The binder, a nanobody, covers a patch on a DUF952 domain-containing protein from Chloroflexota where the end of a helix and its following loop lie beside a strand. The patch offers backbone groups for hydrogen bonding, along with nonpolar and acidic side chains.

Target sequence: MNSKPQKILHVTTSKIWNQFQSLPFYETESLKNEGFIHNCTKGQLLNVIGRHFSSHQALILLEIETAKLKSPLLMEESYPNDWYPHIYGRLNKDAITRVIPIEADSFGSFILPDNL

Starting nanobody: QVQLQESGGGLVQAGGSLRLSCAASGNISNIGLMGWYRQAPGKERELVAGINRSGIEAYADSVKGRFTISRDNAKNTVYLQMNSLKPEDTAVYYCAVGQRDERNPGSYILYWGQGTQVTVSS

The two are predicted to dock like this:
């Protein structure tokens, strides 16, 4: 389904996030290379971590309220019947409602906050 | 593969108008955003305007209110109407489309036109 969710998540690292510490926006290399910033819903999060971040011990989640975005949000079918939220432009920081550090346990599994 | 053919660039006086068009052909399945980027000498390529399959439009702040993107689905063609042109709009304008990459699920491939020069004289 391509309906617009109220909240979405972006997975990043502290190294990347800190590059934008003094700026009113956030962006990724995918904005240049693919045209958009990759995001996911809560239910897609562990799949995203497993596909793209399996070697990381610590990550940052950005919780985003989609109604506050200044760039277009488009739900696109990245996998058959699996629609992912793509931000076509810079992410304005005032759309970010939480910045959530997460860590892998000793088995490499990420423990997600209860209040996602 | 998606092939893109741009047209409509040229030289125009400040305050004038141009209309760019871009026809897509080849394997046009799974196309998401169609749009226009521009690159001025010594600058990075930037999104000017885009329109997705659902008809949602995006514009760079510098062109809002002056440029209008539209799409003709029967012709697989995207248009950029550029009004109130300024010398700062001088750039090579590239048509671009994003297509889902079937060989690398979850990723998109950007396809680019050859570029068309827009020059706005003062």
């Amino acid at each position: 389904m391509n309906s617009k969710p109220q909240k979405i998540l972006h997975v990043t690292t502290s190294k990347i996030w800190n590059q934008f510490q003094s700026l009113p926006f956030y962006e990724t290399e995918s904005l240049k290379n693919e045209g958009f910033i990759h995001n996911c819903t809560k239910g897609q999060l562990l799949n995203v971590i497993g596909r793209h971040f399996s070697s990381h011990q610590a990550l940052i989640l950005l919780e985003i309220e989609t109604a506050k975005l200044k760039s277009p949000l488009l739900m696109e079918e990245s996998y058959p019947n699996d629609w992912y939220p793509h931000i076509y432009g810079r992410l304005n920081k005032d759309a970010i409602t939480r910045v959530i550090p997460i860590e892998a346990d000793s088995f490499g599994s990420f423990i997600l906050p209860d209040n996602l | 593969q998606v092939q893109l053919q741009e047209s409509g660039g040229g030289l125009v006086q400040a305050g004038g108008s141009l209309r760019l068009s871009c026809a897509a052909s080849g394997n046009i399945s799974n196309i998401g955003l169609m749009g226009w980027y521009r690159q001025a000498p010594g600058k990075e390529r930037e999104l000017v305007a885009g329109i997705n399959r659902s008809g949602i439009e995006a514009y760079a702040d510098s062109v809002k209110g002056r440029f209008t993107i539209s799409r003709d689905n029967a012709k697989n063609t995207v248009y950029l109407q550029m009004n109130s042109l300024k010398p700062e709009d001088t750039a090579v304008y590239y048509c671009a489309v994003g297509q889902r990459d079937e060989r690398n699920p979850g990723s998109y491939i950007l396809y680019w036109g050859q570029g068309t020069q827009v020059t706005v004289s003062s």

Numbering is sequential along each chain and follows no antibody scheme. Every structure and binding effect here is inferred by computation, and none is measured.

At the start, the binder's L33 in CDR1 rests on target L74 and Y88, while N52 in CDR2 also meets L74. In CDR3, R100, P105 and Y108 form hydrogen bonds with target E77, Y79 and E34, respectively, and L110 leans on E34. Each step is compared with the parent, the best design so far, and all substitutions are in the binder.

Step 1 combines Y108R and L110V in CDR3, and predicted binding is reduced. In the parent, Y108 lies against target F36 and H86 while its backbone bonds to E34, which L110 also touches. The variant cannot be placed reliably, so its contacts are unknown. Losing a ring among aromatic neighbours is a plausible cost, but the shorter valine may also matter.

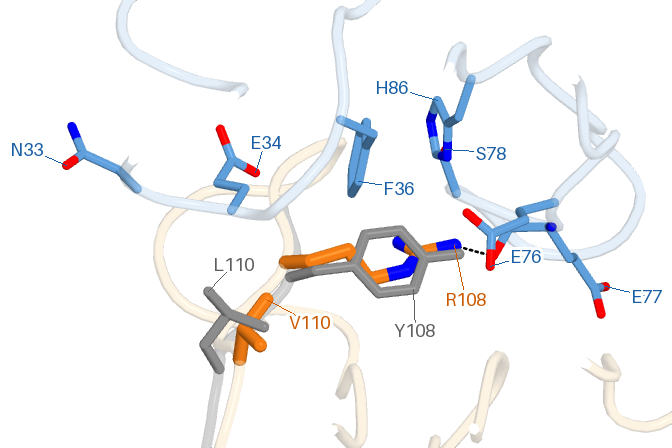
Y108R and L110V near target E34, F36 and H86, with old side chains in gray, new ones in orange and target residues in blue. Only one of the repeated predictions is pictured each time, with dashes for its possible hydrogen bonds; the description keeps to bonds found in a majority of the models.

Step 2 makes Y108E alone, which ranks lower. No dependable pose emerges. Glutamate could still offer the backbone bond to target E34, so the likely problem is the side chain: it removes the ring from target F36 and H86 and brings negative charge to an acidic area.

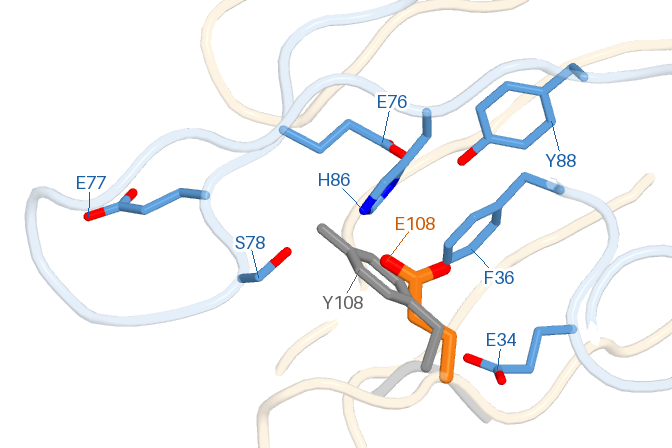
Y108E beside target E34, F36 and H86.

In step 3, the CDR3 pair R100G and S107D is predicted to diminish binding. R100 bonds to the backbone of target E77 and rests on S78, whereas S107 only grazes target E34. The new pose is uncertain. Glycine cannot replace arginine's side-chain contacts, and aspartate may repel E34, so either could be responsible.

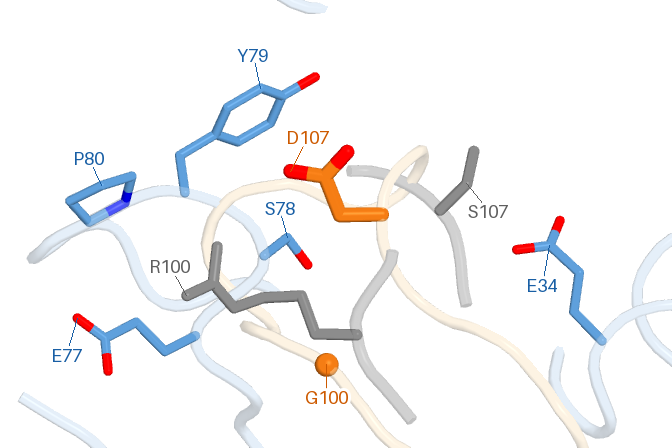
R100G and S107D laid onto the parent's pose, with target E34, E77 and S78.

Step 4 pairs I56V in CDR2 with L110A in CDR3 and ranks lower. The parent's I56 brushes target L74, and its L110 lies against target E34. Both substitutions trim nonpolar side chains and may cost packing, although no trustworthy pose is available to show it.

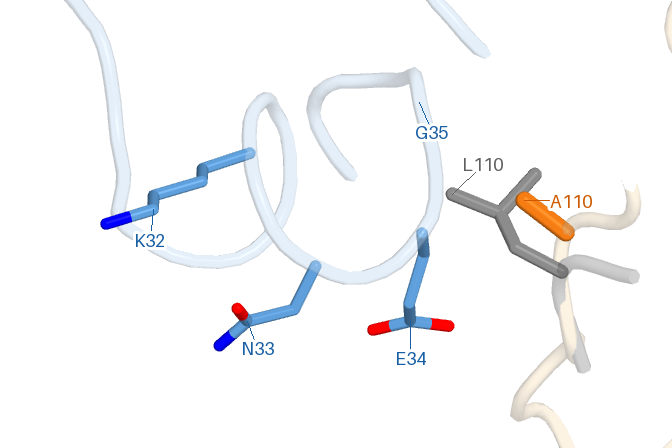
L110A next to target N33, E34 and G35.

With L33F in CDR1, step 5 improves predicted binding. Phenylalanine meets the same target residues as leucine, L74 and Y88. Its larger, flat ring probably fits this hydrophobic surface more fully. F33 is carried forward.

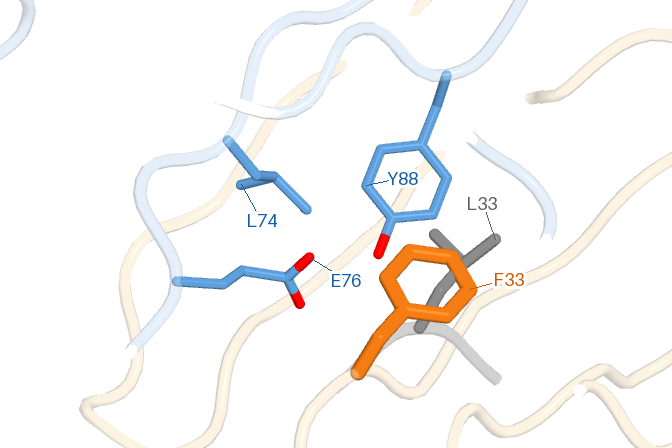
L33F with target L74, E76 and Y88.

Step 6 introduces N52Y in CDR2, and the design ranks far lower. In this parent, N52 hydrogen bonds to the backbone of target M75. The variant has no reliable placement, but a bulky ring plausibly cannot fit where a small amide reaches the strand.

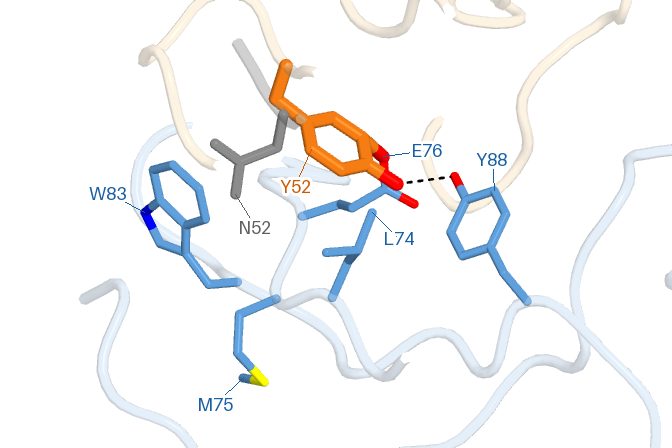
N52Y near target L74, M75 and E76.

Step 7 changes CDR1 with G32Y and F33S, and predicted binding is greatly reduced. G32 has no stable target contact, while F33 sits on target L74 and Y88. The resulting pose is unresolved. Serine likely leaves that hydrophobic surface uncovered, and replacing glycine may also strain the loop.

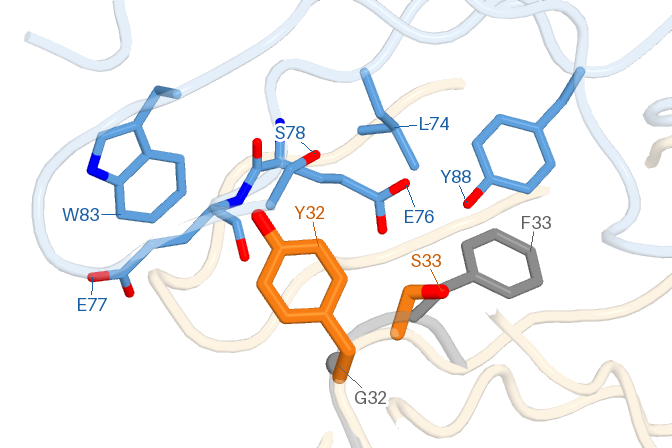
G32Y and F33S overlaid on the parent's pose, with target L74, E76 and Y88.

Step 8, S54D in CDR2, leaves predicted binding essentially unchanged. Serine's hydrogen bond to target N2 gives way to a glancing contact between aspartate and target W83, suggesting that the bond contributes little. The parent keeps S54.

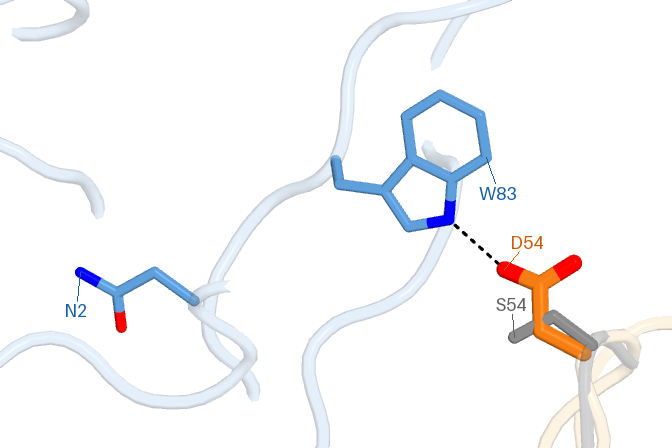
S54D with target N2 and W83.

F33W, in step 9, ranks far lower. The CDR1 tryptophan still lies against target Y88 and adds a hydrogen bond to it, but trades contact with L74 for E76. The larger ring may be unable to sit where phenylalanine does. An extra hydrogen bond evidently does not guarantee a better design.

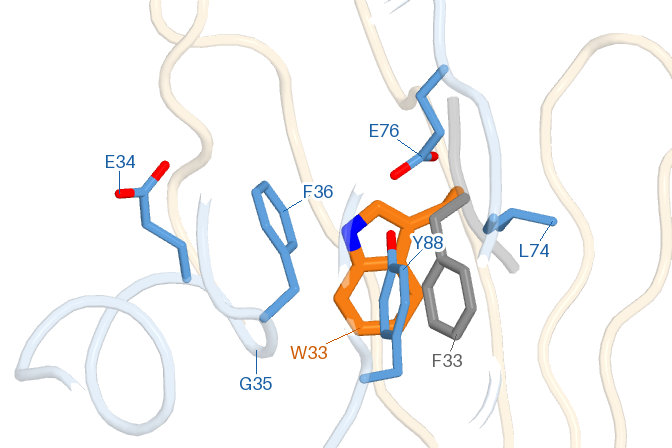
F33W among target L74, E76 and Y88.

Step 10 brings G98N and L110R into CDR3 and is predicted to boost binding greatly. Where glycine has no lasting contact, N98 hydrogen bonds to the backbone of target E34. R110 bonds to that backbone too and keeps leucine's contact with E34, while binder N52 gains contact with target E76. Backbone groups at a helix end often lack partners, which could explain the benefit, though this step cannot divide the credit. Both substitutions enter the parent.

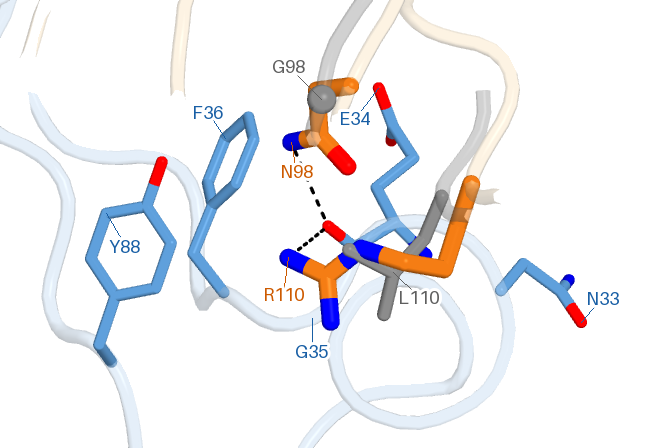
G98N and L110R near target N33, E34 and G35.

In step 11, F33R and N98V together sharply reduce predicted binding. The variant finds no convincing pose. Arginine puts a charge where phenylalanine covers target L74 and Y88, and valine's side chain cannot reproduce the bond from N98 to target E34. Either loss could matter.

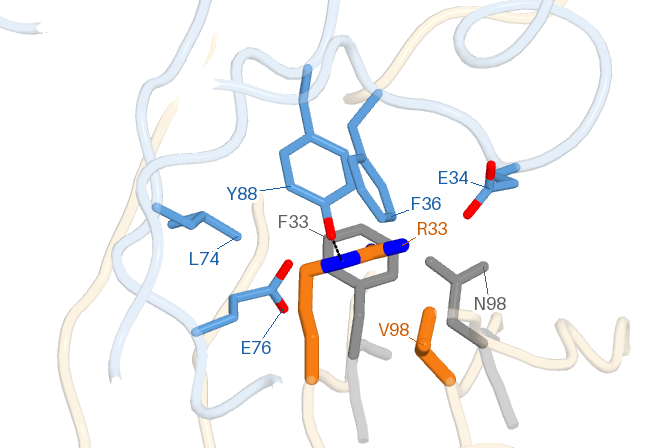
F33R and N98V with target E34, L74 and Y88.

Step 12 repeats S54D on the current parent, and the two rank about equally. Serine's contact with target W83 becomes a hydrogen bond from aspartate, and binder Y108 gains a bond to the backbone of target E77. These bonds may merely repay the cost of displacing water. Serine stays.

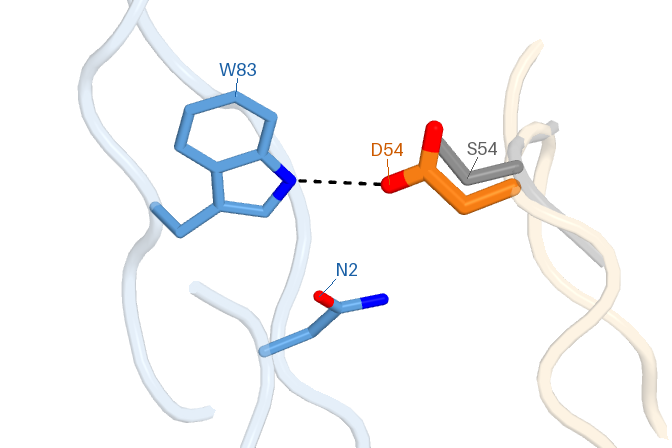
S54D beside target W83 and N2.

Step 13 combines R100Q and R110H in CDR3 and ranks lower. Glutamine bonds to the backbone of target S78 instead of E77. Histidine gives up arginine's bond to target E34, rests on E34 and G35, and pairs backbone to backbone with target N33. Elsewhere, binder N52 switches its bond from target M75 to E76, N98 gains one to target Y88, and Y108 settles against target E34. This mix of gains and losses does not clearly explain the decline.

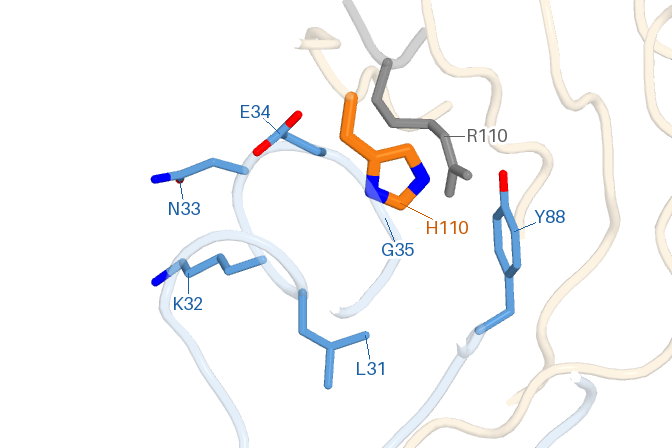
R110H alongside target N33, E34 and G35.

Step 14 makes I56F in CDR2 and R110L in CDR3, and the design ranks higher. I56 rests on target L74, whereas F56 only skims L74, M75 and W83. The restored L110 exchanges arginine's bond to target E34 for a backbone pairing with target N33, and lies on E34 and G35. Binder N52, N98 and Y108 shift their contacts just as in step 13, so those shifts alone cannot explain the gain. Leucine may fit the helix end better, or F56 may help despite its light touch. Both are kept.

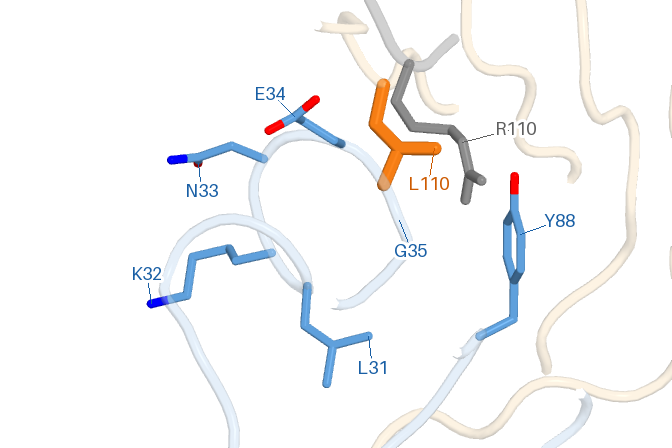
R110L alongside target N33, E34 and G35.

The CDR3 substitutions of step 15, R103E and L110R, are predicted to diminish binding. Position 103 has no consistent target contact in either form. R110 regains its bond to the backbone of target E34 but loses leucine's contacts with target N33 and G35. The shifts at binder N52, N98 and Y108 reverse, while binder L47 and A58 gain contacts with target Y88 and L74, respectively. This fits a preference for leucine once N98 is present, although the charge reversal at 103 could contribute.

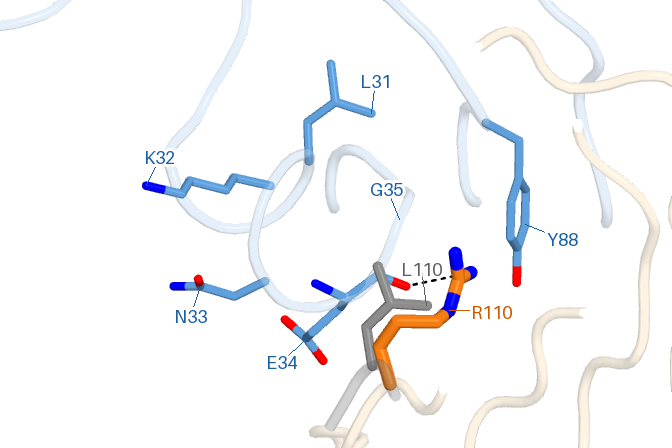
L110R with target N33, E34, G35 and Y88.

Step 16 alters CDR3 with N98G and G106L, and ranks far lower. Glycine at 98 loses the bonds to target E34 and Y88. G106 only brushes the target, whereas leucine presses on target R51, S78, Y79 and Y84. Among other rearrangements, binder P105 loses its backbone bond to target Y79, and N52 switches from target E76 to M75. The added packing apparently fails to offset the lost bonds, and the leucine may itself displace the loop.

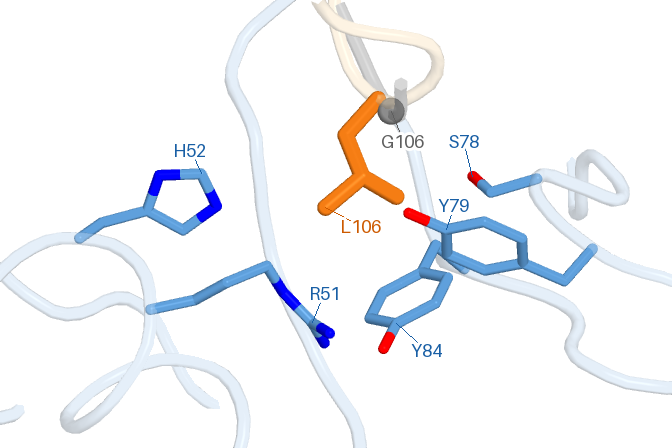
G106L among target R51, S78, Y79 and Y84.

In step 17, F33Y in CDR1 and F56S in CDR2 reduce predicted binding. Tyrosine retains contact with target L74 and Y88, while serine keeps only a faint touch on L74, losing M75 and W83. Binder N52 again moves its bond from target E76 to M75, and L47 gains contact with target Y88. The cost may come from a hydroxyl on a hydrophobic surface, from the missing ring at 56, or from both.

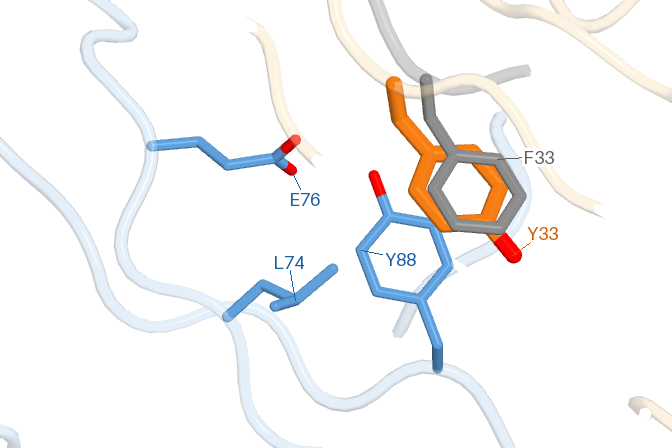
F33Y with target L74, E76 and Y88.

The best design is the one from step 14, which carries L33F, I56F and G98N, with position 110 back at its original leucine. It ranks far higher than the start, and its interface is predicted with confidence.

Final nanobody: QVQLQESGGGLVQAGGSLRLSCAASGNISNIGFMGWYRQAPGKERELVAGINRSGFEAYADSVKGRFTISRDNAKNTVYLQMNSLKPEDTAVYYCAVNQRDERNPGSYILYWGQGTQVTVSS

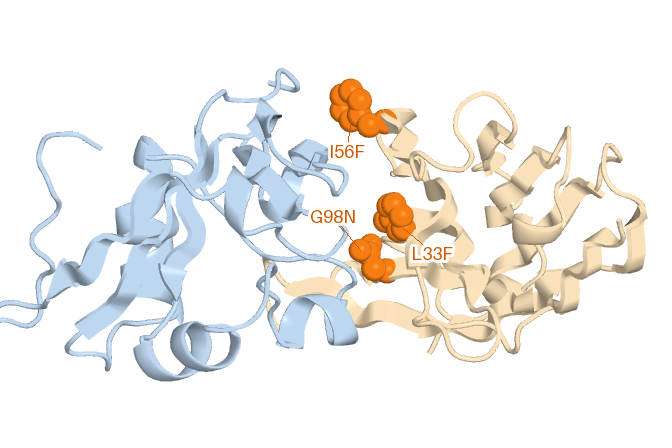
The whole final complex, with the target in pale blue, the binder in pale orange and side chains that differ from the start as orange spheres.

Against this target, the predictions favor a closely fitted hydrophobic contact accompanied by hydrogen bonds to the helix end and strand. The clearest preference is phenylalanine at binder position 33, on target L74 and Y88, where it outranks both leucine and tryptophan. Small amides appear to suit position 52, which bonds to target E76, and position 98, which links the backbone of target E34 with Y88. Tyrosine at 108 covers target F36 and E34.

Support for N98, for R100 on the backbone of target E77, for L110 at the helix end and for F56 comes only from paired substitutions, so it is less certain. The final model also has binder P105 bonded to target Y79, framework E44 in a salt bridge with target R90, and binder L47 and A58 on target P72, all untested by substitution. Position 54 accepts serine or aspartate about equally.

The predictions disfavor a bulky ring at 52, an acid at 108 and tryptophan at 33, and probably also polar residues at 33 and glycine at 98 or 100. They favor keeping this fit intact over simply adding contacts.